# Mutating a minibinder against a DUF6036 protein

The target is a bacterial DUF6036 domain-containing protein.

Target sequence: MLDYLAIFKELNRKKIKYVVVGGMAVNFHGVPRATYDIDLLLYLEDKNLDKFLSLVKGWGFKPRVPVDIMDFAHKEKREDWIKHKNMKAFNLVNPDWAIREIDIIIDAPVNYRKAINSAKHIRLYAVDIPTISIADLILMKSQSNRKQDRDDIRHLKKILK

Starting binder sequence: SKIKKFFDKYFSDERKKEYEEYLKDYGVDGEYNPASALFFMQKRLSKEEFEEFVEKLREFLKL

Co-folded model of the target and the binder:
């Protein structure tokens, strides 16, 4: 079974441009929280996406919707899905692993380019993990009415001080 | 480190040794981040046990 650190190590080895967000980013900032998904802001560019999607396809991840996973790496198809089908995230699932879902986040108040400029590079052992800043993470979660997101904001504000 | 204090307080010598060996596999930098403890325990606990462990760690860290 592939471990979370091994995933990030491989993303880094392939020089994939990403920033970790969501519940795992909460963990990386030091707020323990059970989460089983990896949420990423990727640089939405064909070459970067081709590297990422090829890698996770090789691990057995498939789109939640019935499309070819590599189609998201093609600008014209990707833009059609975002604009005309109101796609807010590209969800990749693998029910055989402890990490059941990797989500490419699309509908967010920050994109990769903005998030990486303020990202905190969290080092877990020898693995460097670009993680969304606490401020940007709070901004993303403040668009939600979910109890878990409110709880996350409260805890993140404690460590921000 | 807060994580080391948590392990010293709540875990047997055997569990602490397993955790130290886990850290060696991934290098040394990160021992102060609770995420390493979560990754270590997630592989060793059922989902229900893991969620319980997470709550105990939050309580210990006063979060």
């Amino acid at each position: 079974m592939l471990d979370y650190l091994a995933i990030f190590k491989e993303l880094n080895r392939k020089k994939i441009k990403y920033v970790v967000v969501g519940g795992m980013a909460v963990n990386f900032h030091g707020v323990p929280r059970a989460t089983y998904d990896i949420d990423l802001l990727l640089y939405l560019e064909d070459k970067n996406l081709d590297k990422f999607l090829s890698l996770v396809k090789g691990w057995g991840f498939k789109p939640r919707v019935p499309v070819d996973i590599m189609d998201f790496a093609h600008k014209e198809k990707r833009e059609d899905w975002i604009k005309h089908k109101n796609m807010k995230a590209f969800n990749l699932v693998n029910p055989d692993w402890a990490i059941r879902e990797i989500d490419i986040i699309i509908d967010a108040p920050v994109n990769y380019r903005k998030a990486i400029n303020s990202a905190k590079h969290i080092r877990l052992y020898a693995v460097d993990i670009p993680t969304i800043s606490i401020a940007d993470l709070i901004l993303m979660k403040s668009q939600s009415n979910r109890k878990q997101d409110r709880d996350d904001i409260r805890h993140l504000k404690k460590i921000l001080k | 480190s807060k994580i080391k204090k948590f392990f010293d307080k709540y875990f047997s010598d055997e569990r602490k040794k397993e955790y130290e060996e886990y850290l060696k596999d991934y290098g040394v930098d990160g021992e102060y981040n609770p995420a390493s403890a979560l990754f270590f325990m997630q592989k060793r606990l059922s989902k229900e046990e893991f969620e319980e462990f997470v709550e105990k760690l939050r309580e210990f860290l006063k979060l």

All structures and outcomes here are a model's predictions, plausible but untested by experiment.

## Step 1: W26 and F63

What does Y26W+L63F do to the starting binder? Its loop residue Y26 hydrogen-bonds to target D3 and A126 and touches L5 and Y125, while its terminal L63 only grazes target G30–P32, H155 and K158.

Prediction: The modelled interface improves, and this design becomes the template, the running best on which mutations are made. W26 keeps only target L5, but F63 settles against target G30–P32, H155 and I159. The larger terminal side chain may fill that patch better, although the mutations are not tested separately.

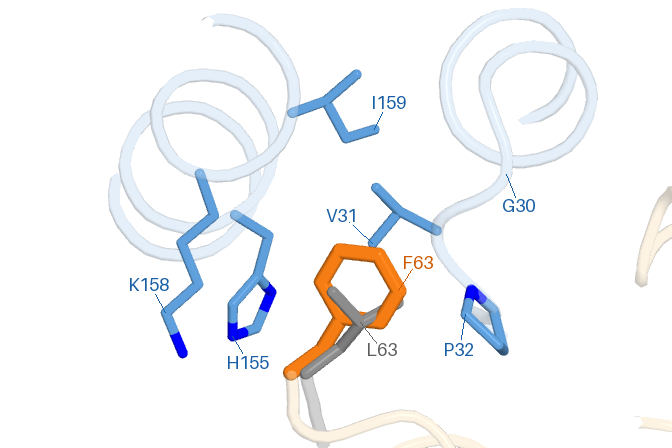
L63F, with the old side chain gray, the new one orange, and target G30–P32, H155, K158 and I159 blue. The close-ups each come from a single predicted structure, whose polar contacts are dashed; only those that persist from model to model count as bonds in the text.

## Step 2: R50 and F57

How does F50R+L57F fare in binder helix 4? F50 rests on target A34 and Y36, and L57 on target P32.

Prediction: Predicted binding is weaker, so the template stays. The model cannot place this variant reliably. A charged arginine may suit the alanine and tyrosine surface poorly, or the added ring may crowd the proline.

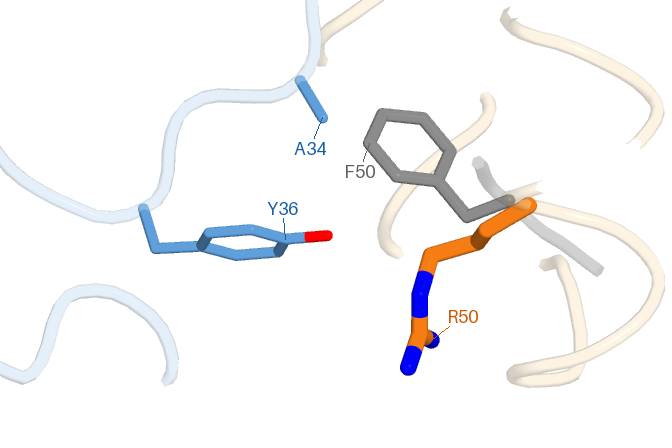
F50R, overlaid on the template's pose, beside target A34 and Y36.

## Step 3: V38 and E43

What follows from L38V+K43E in binder helix 3? L38 touches target N27 and P32, whereas K43 has no lasting partner.

Prediction: The modelled interface holds about level, and neither mutation is kept. The shorter V38 retains only target P32, E43 reaches target M1, and binder N33 loses its hydrogen bond to target F28. These changes may be minor or may cancel.

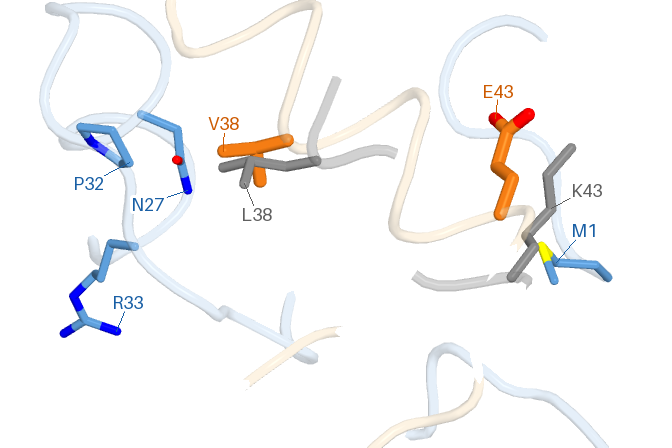
L38V+K43E with target M1, N27, P32 and R33.

## Step 4: A25, M58, I62 and V63

What happens with D25A+R58M+K62I+F63V? Binder D25 has no stable contact, R58 hydrogen-bonds to the target's P32 backbone, K62 brushes target K158, and F63 covers target G30–P32, H155 and I159.

Prediction: This is a predicted loss, with no dependable pose, and the template stands. Methionine cannot donate arginine's hydrogen bond, and valine covers less surface than phenylalanine; either could contribute.

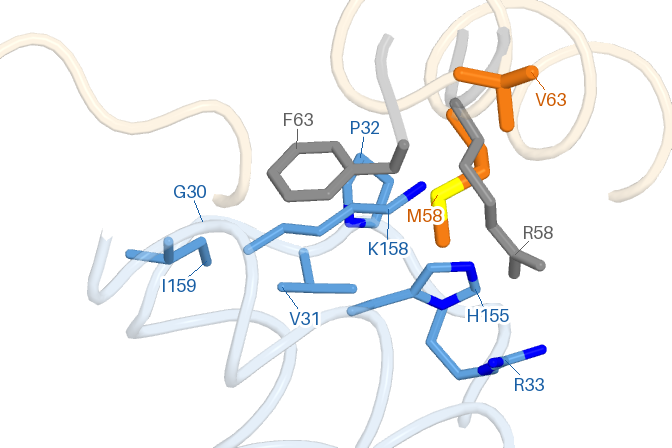
R58M+F63V near target G30–R33, H155, K158 and I159.

## Step 5: Y27 and M47

Does G27Y+K47M make a difference? The binder's loop residue G27 skims target Y125, and K47 in helix 4 lies against target Y36.

Prediction: Predicted binding is about the same, so the template remains. Y27 finds no steady partner, though binder D25, W26 and S36 pick up target Y125. M47 still meets target Y36, suggesting that this contact depends more on a long carbon chain than on charge.

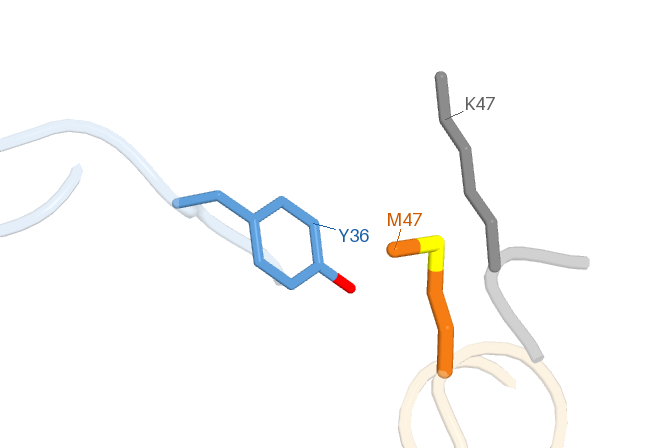
K47M beside target Y36.

## Step 6: E42 and L51

What is the effect of Q42E+E51L? Q42 in binder helix 3 lightly touches target Y4, T35 and Y36, and E51 in helix 4 hydrogen-bonds to that same Y36.

Prediction: The modelled interface deteriorates sharply, and both mutations are dropped. No reliable pose emerges. Leucine cannot keep the hydrogen bond, and a new negative charge at 42 may add to the cost.

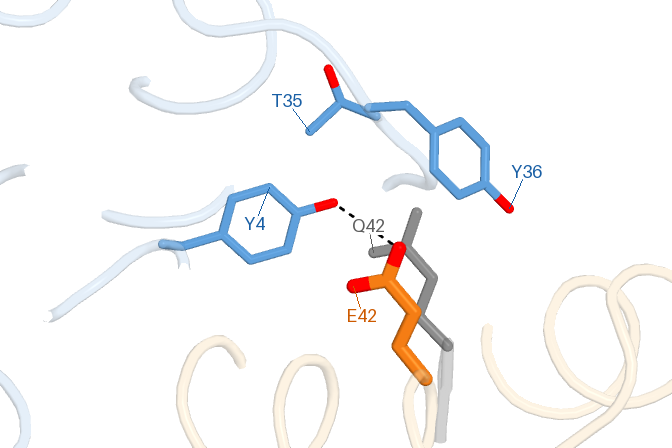
Q42E with target Y4, T35 and Y36.

## Step 7: V30, F47, A58 and I63

How does the binder respond to G30V+K47F+R58A+F63I? Its G30 grazes target L124, K47 meets target Y36, R58 bonds to the target's P32 backbone, and F63 spans target G30–P32, H155 and I159.

Prediction: Binding is expected to be weaker, leaving the template in place. The variant's contacts are uncertain. As in step 4, positions 58 and 63 both shrink, which may leave the surface around target P32 poorly covered.

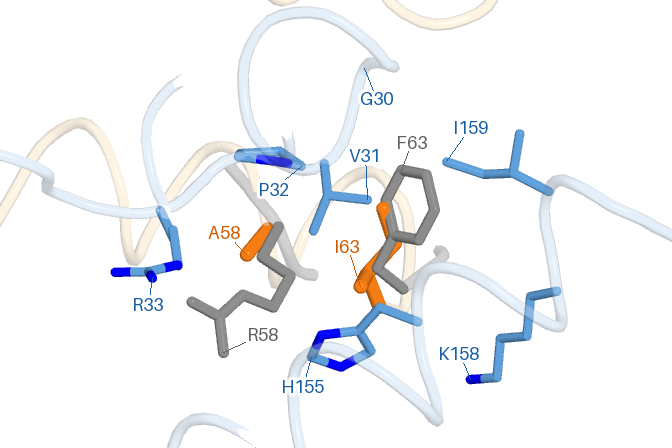
R58A+F63I near target G30–R33, H155, K158 and I159.

## Step 8: N25 and R42

What comes of D25N+Q42R? Binder D25 makes no regular contact, and Q42 sits at the fringe of target Y4, T35 and Y36.

Prediction: There is no clear predicted gain or loss, and the template is retained. N25 stays unengaged, while R42 hydrogen-bonds to target Y4 and the A98 backbone and leans on Y36. Contacts lost elsewhere, with target R123 and F28, may offset these additions.

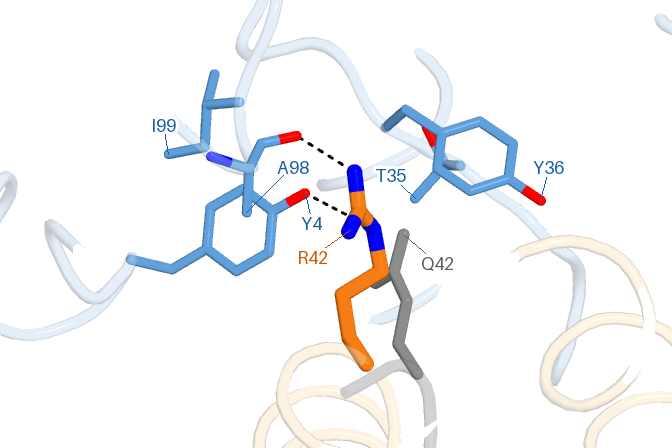
Q42R among target Y4, T35, Y36, A98 and I99.

## Step 9: N34, R35, L42 and W54

Where does P34N+A35R+Q42L+V54W lead? Binder P34 touches target G30, A35 faces target F28, Q42 brushes target Y4, T35 and Y36, and V54 sits on target P32–A34.

Prediction: The predicted loss is large, and the variant is discarded without a trustworthy pose. Arginine and tryptophan are much bigger than the residues they replace, so they plausibly push the binder's helices off the target.

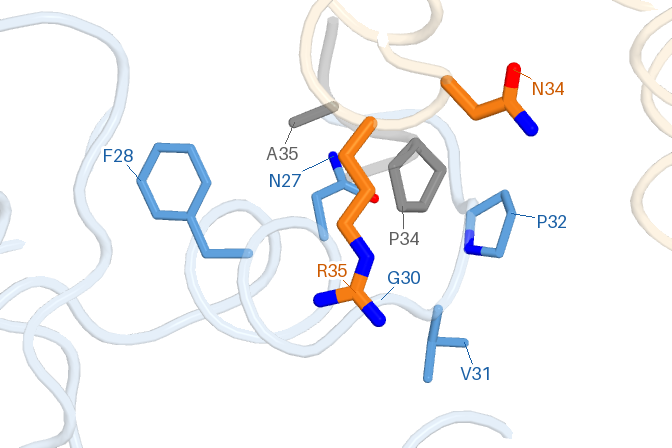
P34N+A35R, overlaid on the template's pose, with target N27, F28 and G30–P32.

## Step 10: W30 and T63

What does G30W+F63T change? The binder's G30 hardly reaches target L124, while its F63 lies across target G30–P32, H155 and I159.

Prediction: The modelled interface deteriorates, and the template stays. The binder's placement is unresolved. Small, polar threonine is probably a poor substitute for the ring, though losing glycine's flexibility could also strain the binder's loop.

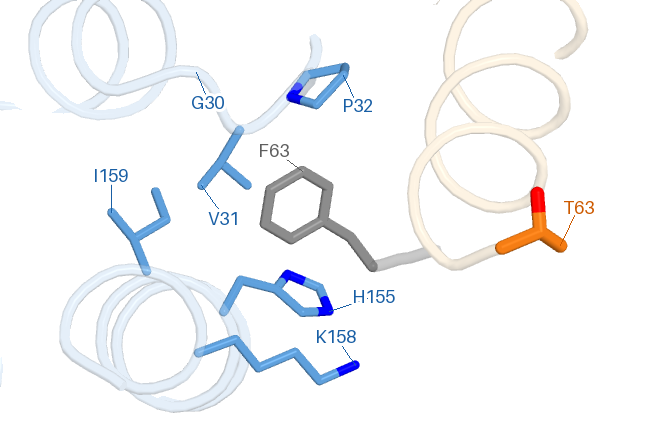
F63T, superimposed on the template's pose, near target G30–P32, H155, K158 and I159.

## Step 11: E25 and Y33

How does D25E+N33Y compare with the template? Binder D25 lacks a steady partner, and N33 in helix 3 hydrogen-bonds to the target's F28 backbone.

Prediction: Weaker binding is predicted, with no settled pose, and neither mutation is kept. That hydrogen bond disappears without evident cost in steps 3 and 8, so tyrosine's bulk seems a likelier cause.

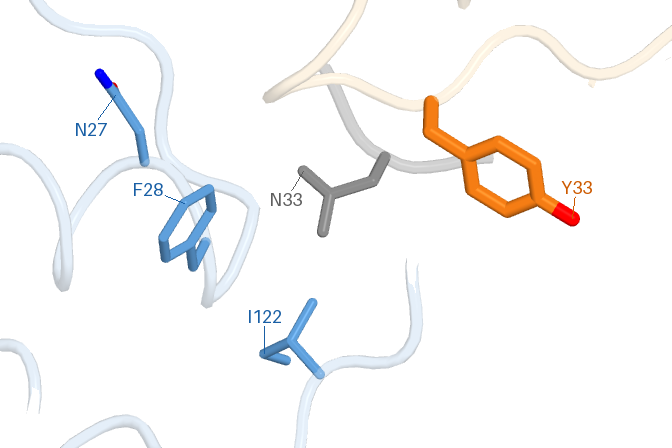
N33Y, overlaid on the template's pose, with target N27, F28 and I122.

## Step 12: S31, V34, L36 and K58

What happens with E31S+P34V+S36L+R58K? In binder helix 3, E31 and S36 have no lasting contacts and P34 touches target G30. In helix 4, R58 bonds to the target's P32 backbone.

Prediction: Predicted binding is stronger, and all four mutations enter the template. V34 touches target G30 and P32, L36 reaches target L5 and L124, and S31 remains free. K58 rests on target P32 without the hydrogen bond. Added hydrophobic packing may outweigh the lost polar contacts, though no single mutation can be credited.

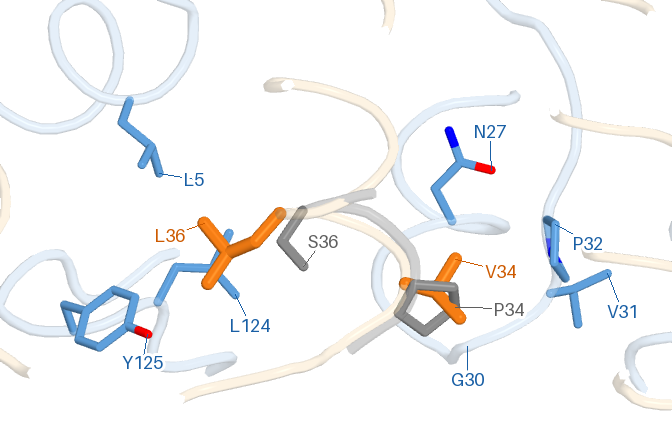
P34V+S36L with target L5, N27, G30–P32, L124 and Y125.

## Step 13: F23, T33, D51 and V61

What follows from L23F+N33T+E51D+L61V? Binder L23 now has no stable contact, N33 skims target L124, E51 hydrogen-bonds to target Y36, and L61 touches target P32.

Prediction: Predicted binding is much weaker, so the template stands. The model offers no firm pose, but the shorter side chains at 51 and 61 may fall short of their partners. Step 6 also pairs replacement of E51 with a large predicted loss.

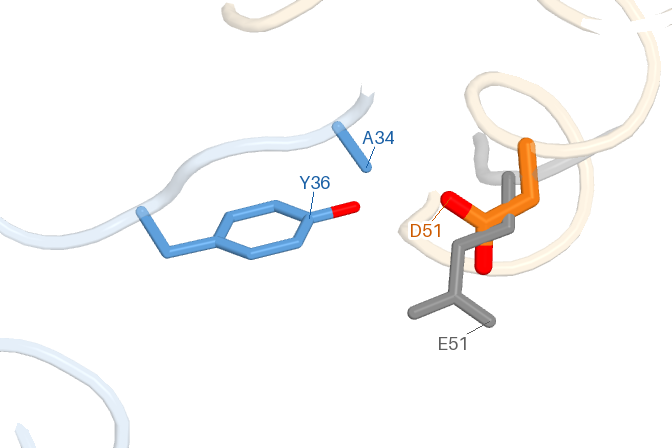
E51D beside target A34 and Y36.

## Step 14: S26 and A32

How does W26S+Y32A fare? The binder's loop residue W26 rests on target D3, L5 and A6, while Y32 in helix 3 has no regular partner.

Prediction: The modelled interface improves greatly, and both mutations join the template. S26 lies against target Y125 and forms a backbone-to-backbone hydrogen bond with it, while A32 meets target I122. Binder Y22, V28 and S31 gain contacts with target Y125, L124 and F28, respectively. Removing two bulky rings may let this region settle along the target's I122–Y125 stretch, though their separate shares are unknown.

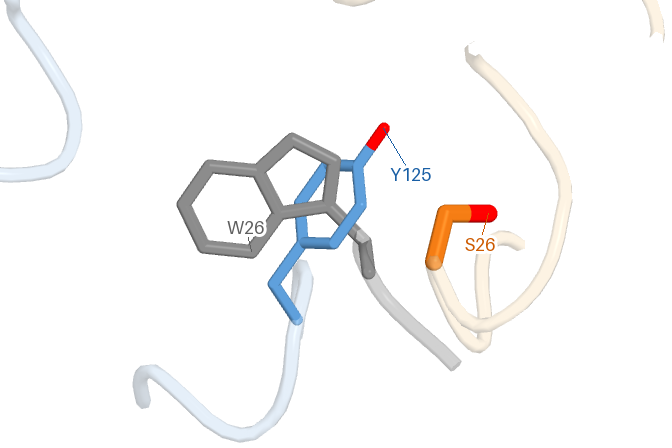
W26S beside target Y125, with the old binder overlaid on the new pose.

## Step 15: E25, T47, A54 and V63

What is the effect of D25E+K47T+V54A+F63V? Binder D25 grazes target Y125, K47 meets target Y36, V54 covers target P32–A34, and F63 contacts target G30–P32, H155, K158 and I159.

Prediction: A large predicted loss leaves the template unchanged. E25 touches target Y125 and T47 keeps target Y36. A54 retains only target R33 and A34, while V63 touches target V31 and I159 and bonds through its backbone to H155. Both let go of target P32, so thinner packing there is a likely cause.

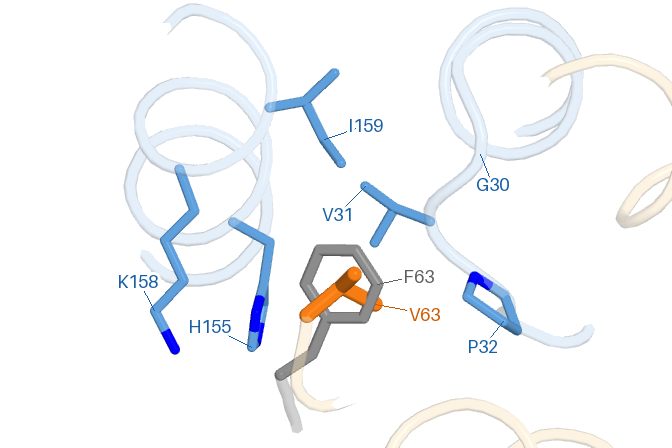
F63V with target G30–P32, H155, K158 and I159.

## Step 16: G35 and Y60

What comes of A35G+F60Y? A35 in binder helix 3 nestles against target N27 and F28, while F60 in helix 4 has no steady target contact.

Prediction: The modelled interface deteriorates markedly, and the pair is dropped. G35 makes a backbone hydrogen bond with target N27 but loses the packing, and Y60 stays unengaged. Binder Y22 and S31 lose their bonds to target Y125 and F28. Glycine may leave a gap and loosen the helix, though an effect of Y60 on the fold cannot be excluded.

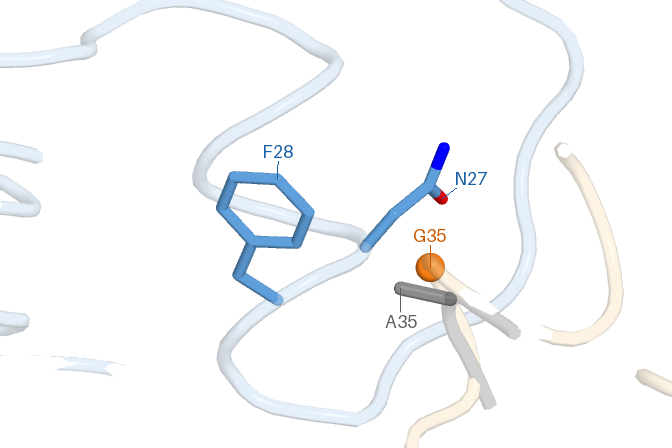
A35G beside target N27 and F28.

## Step 17: L39 and Y50

What does F39L+F50Y do? F39 in binder helix 3 contacts target Y4 and F28, and F50 in helix 4 lies on target A34 and Y36.

Prediction: Much weaker binding is predicted, so the template stays. L39 keeps target Y4 but loses F28, whereas Y50 keeps both partners. Lost aromatic packing at 39 is the more visible explanation, although the added hydroxyl at 50 could also be costly.

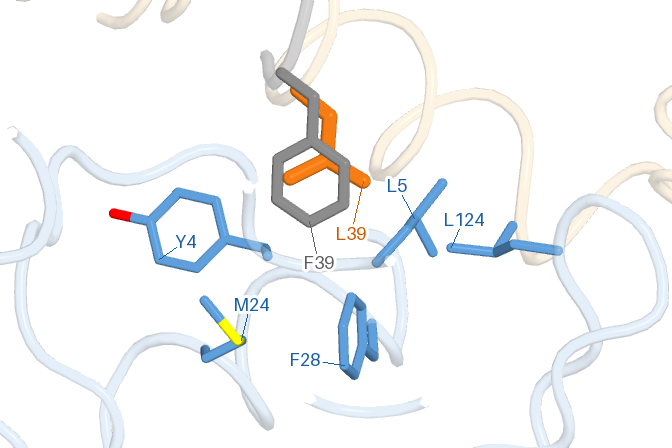
F39L among target Y4, L5, M24, F28 and L124.

## What does this target want from a binder?

The best design is the template from step 14, with far stronger predicted binding than the start. It carries W26's replacement along with the other retained mutations: Y26S+E31S+Y32A+P34V+S36L+R58K+L63F.

Final binder sequence: SKIKKFFDKYFSDERKKEYEEYLKDSGVDGSANVALALFFMQKRLSKEEFEEFVEKLKEFLKF

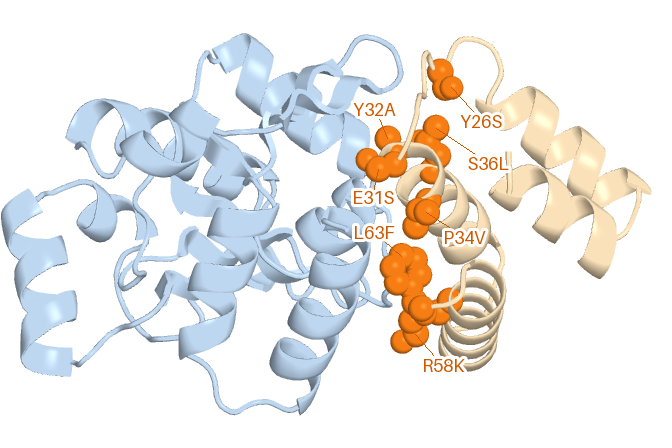
The final complex, with the target pale blue, the binder pale orange and side chains that differ from the start as orange spheres.

The predictions favor a largely hydrophobic cradle around target P32, formed by binder V34, L38, V54, L57, K58, L61 and F63, with the aromatic ring at 63 also reaching the target's H155–I159 helix. They favor small A35 and aromatic F39 against target F28, and F50 with hydrogen-bonding E51 against target Y36. Along target I122–Y125, they favor small binder residues at 26 and 32, which appear to allow backbone pairing, with leucine at 36 nearby.

Since mutations always come in groups, these preferences are inferences. Valine at binder position 38, arginine at 42 and methionine at 47 look tolerated. The predictions argue against shrinking F39 or F63, replacing E51, putting a charge at 50, or making A35 or V54 either smaller or much bulkier.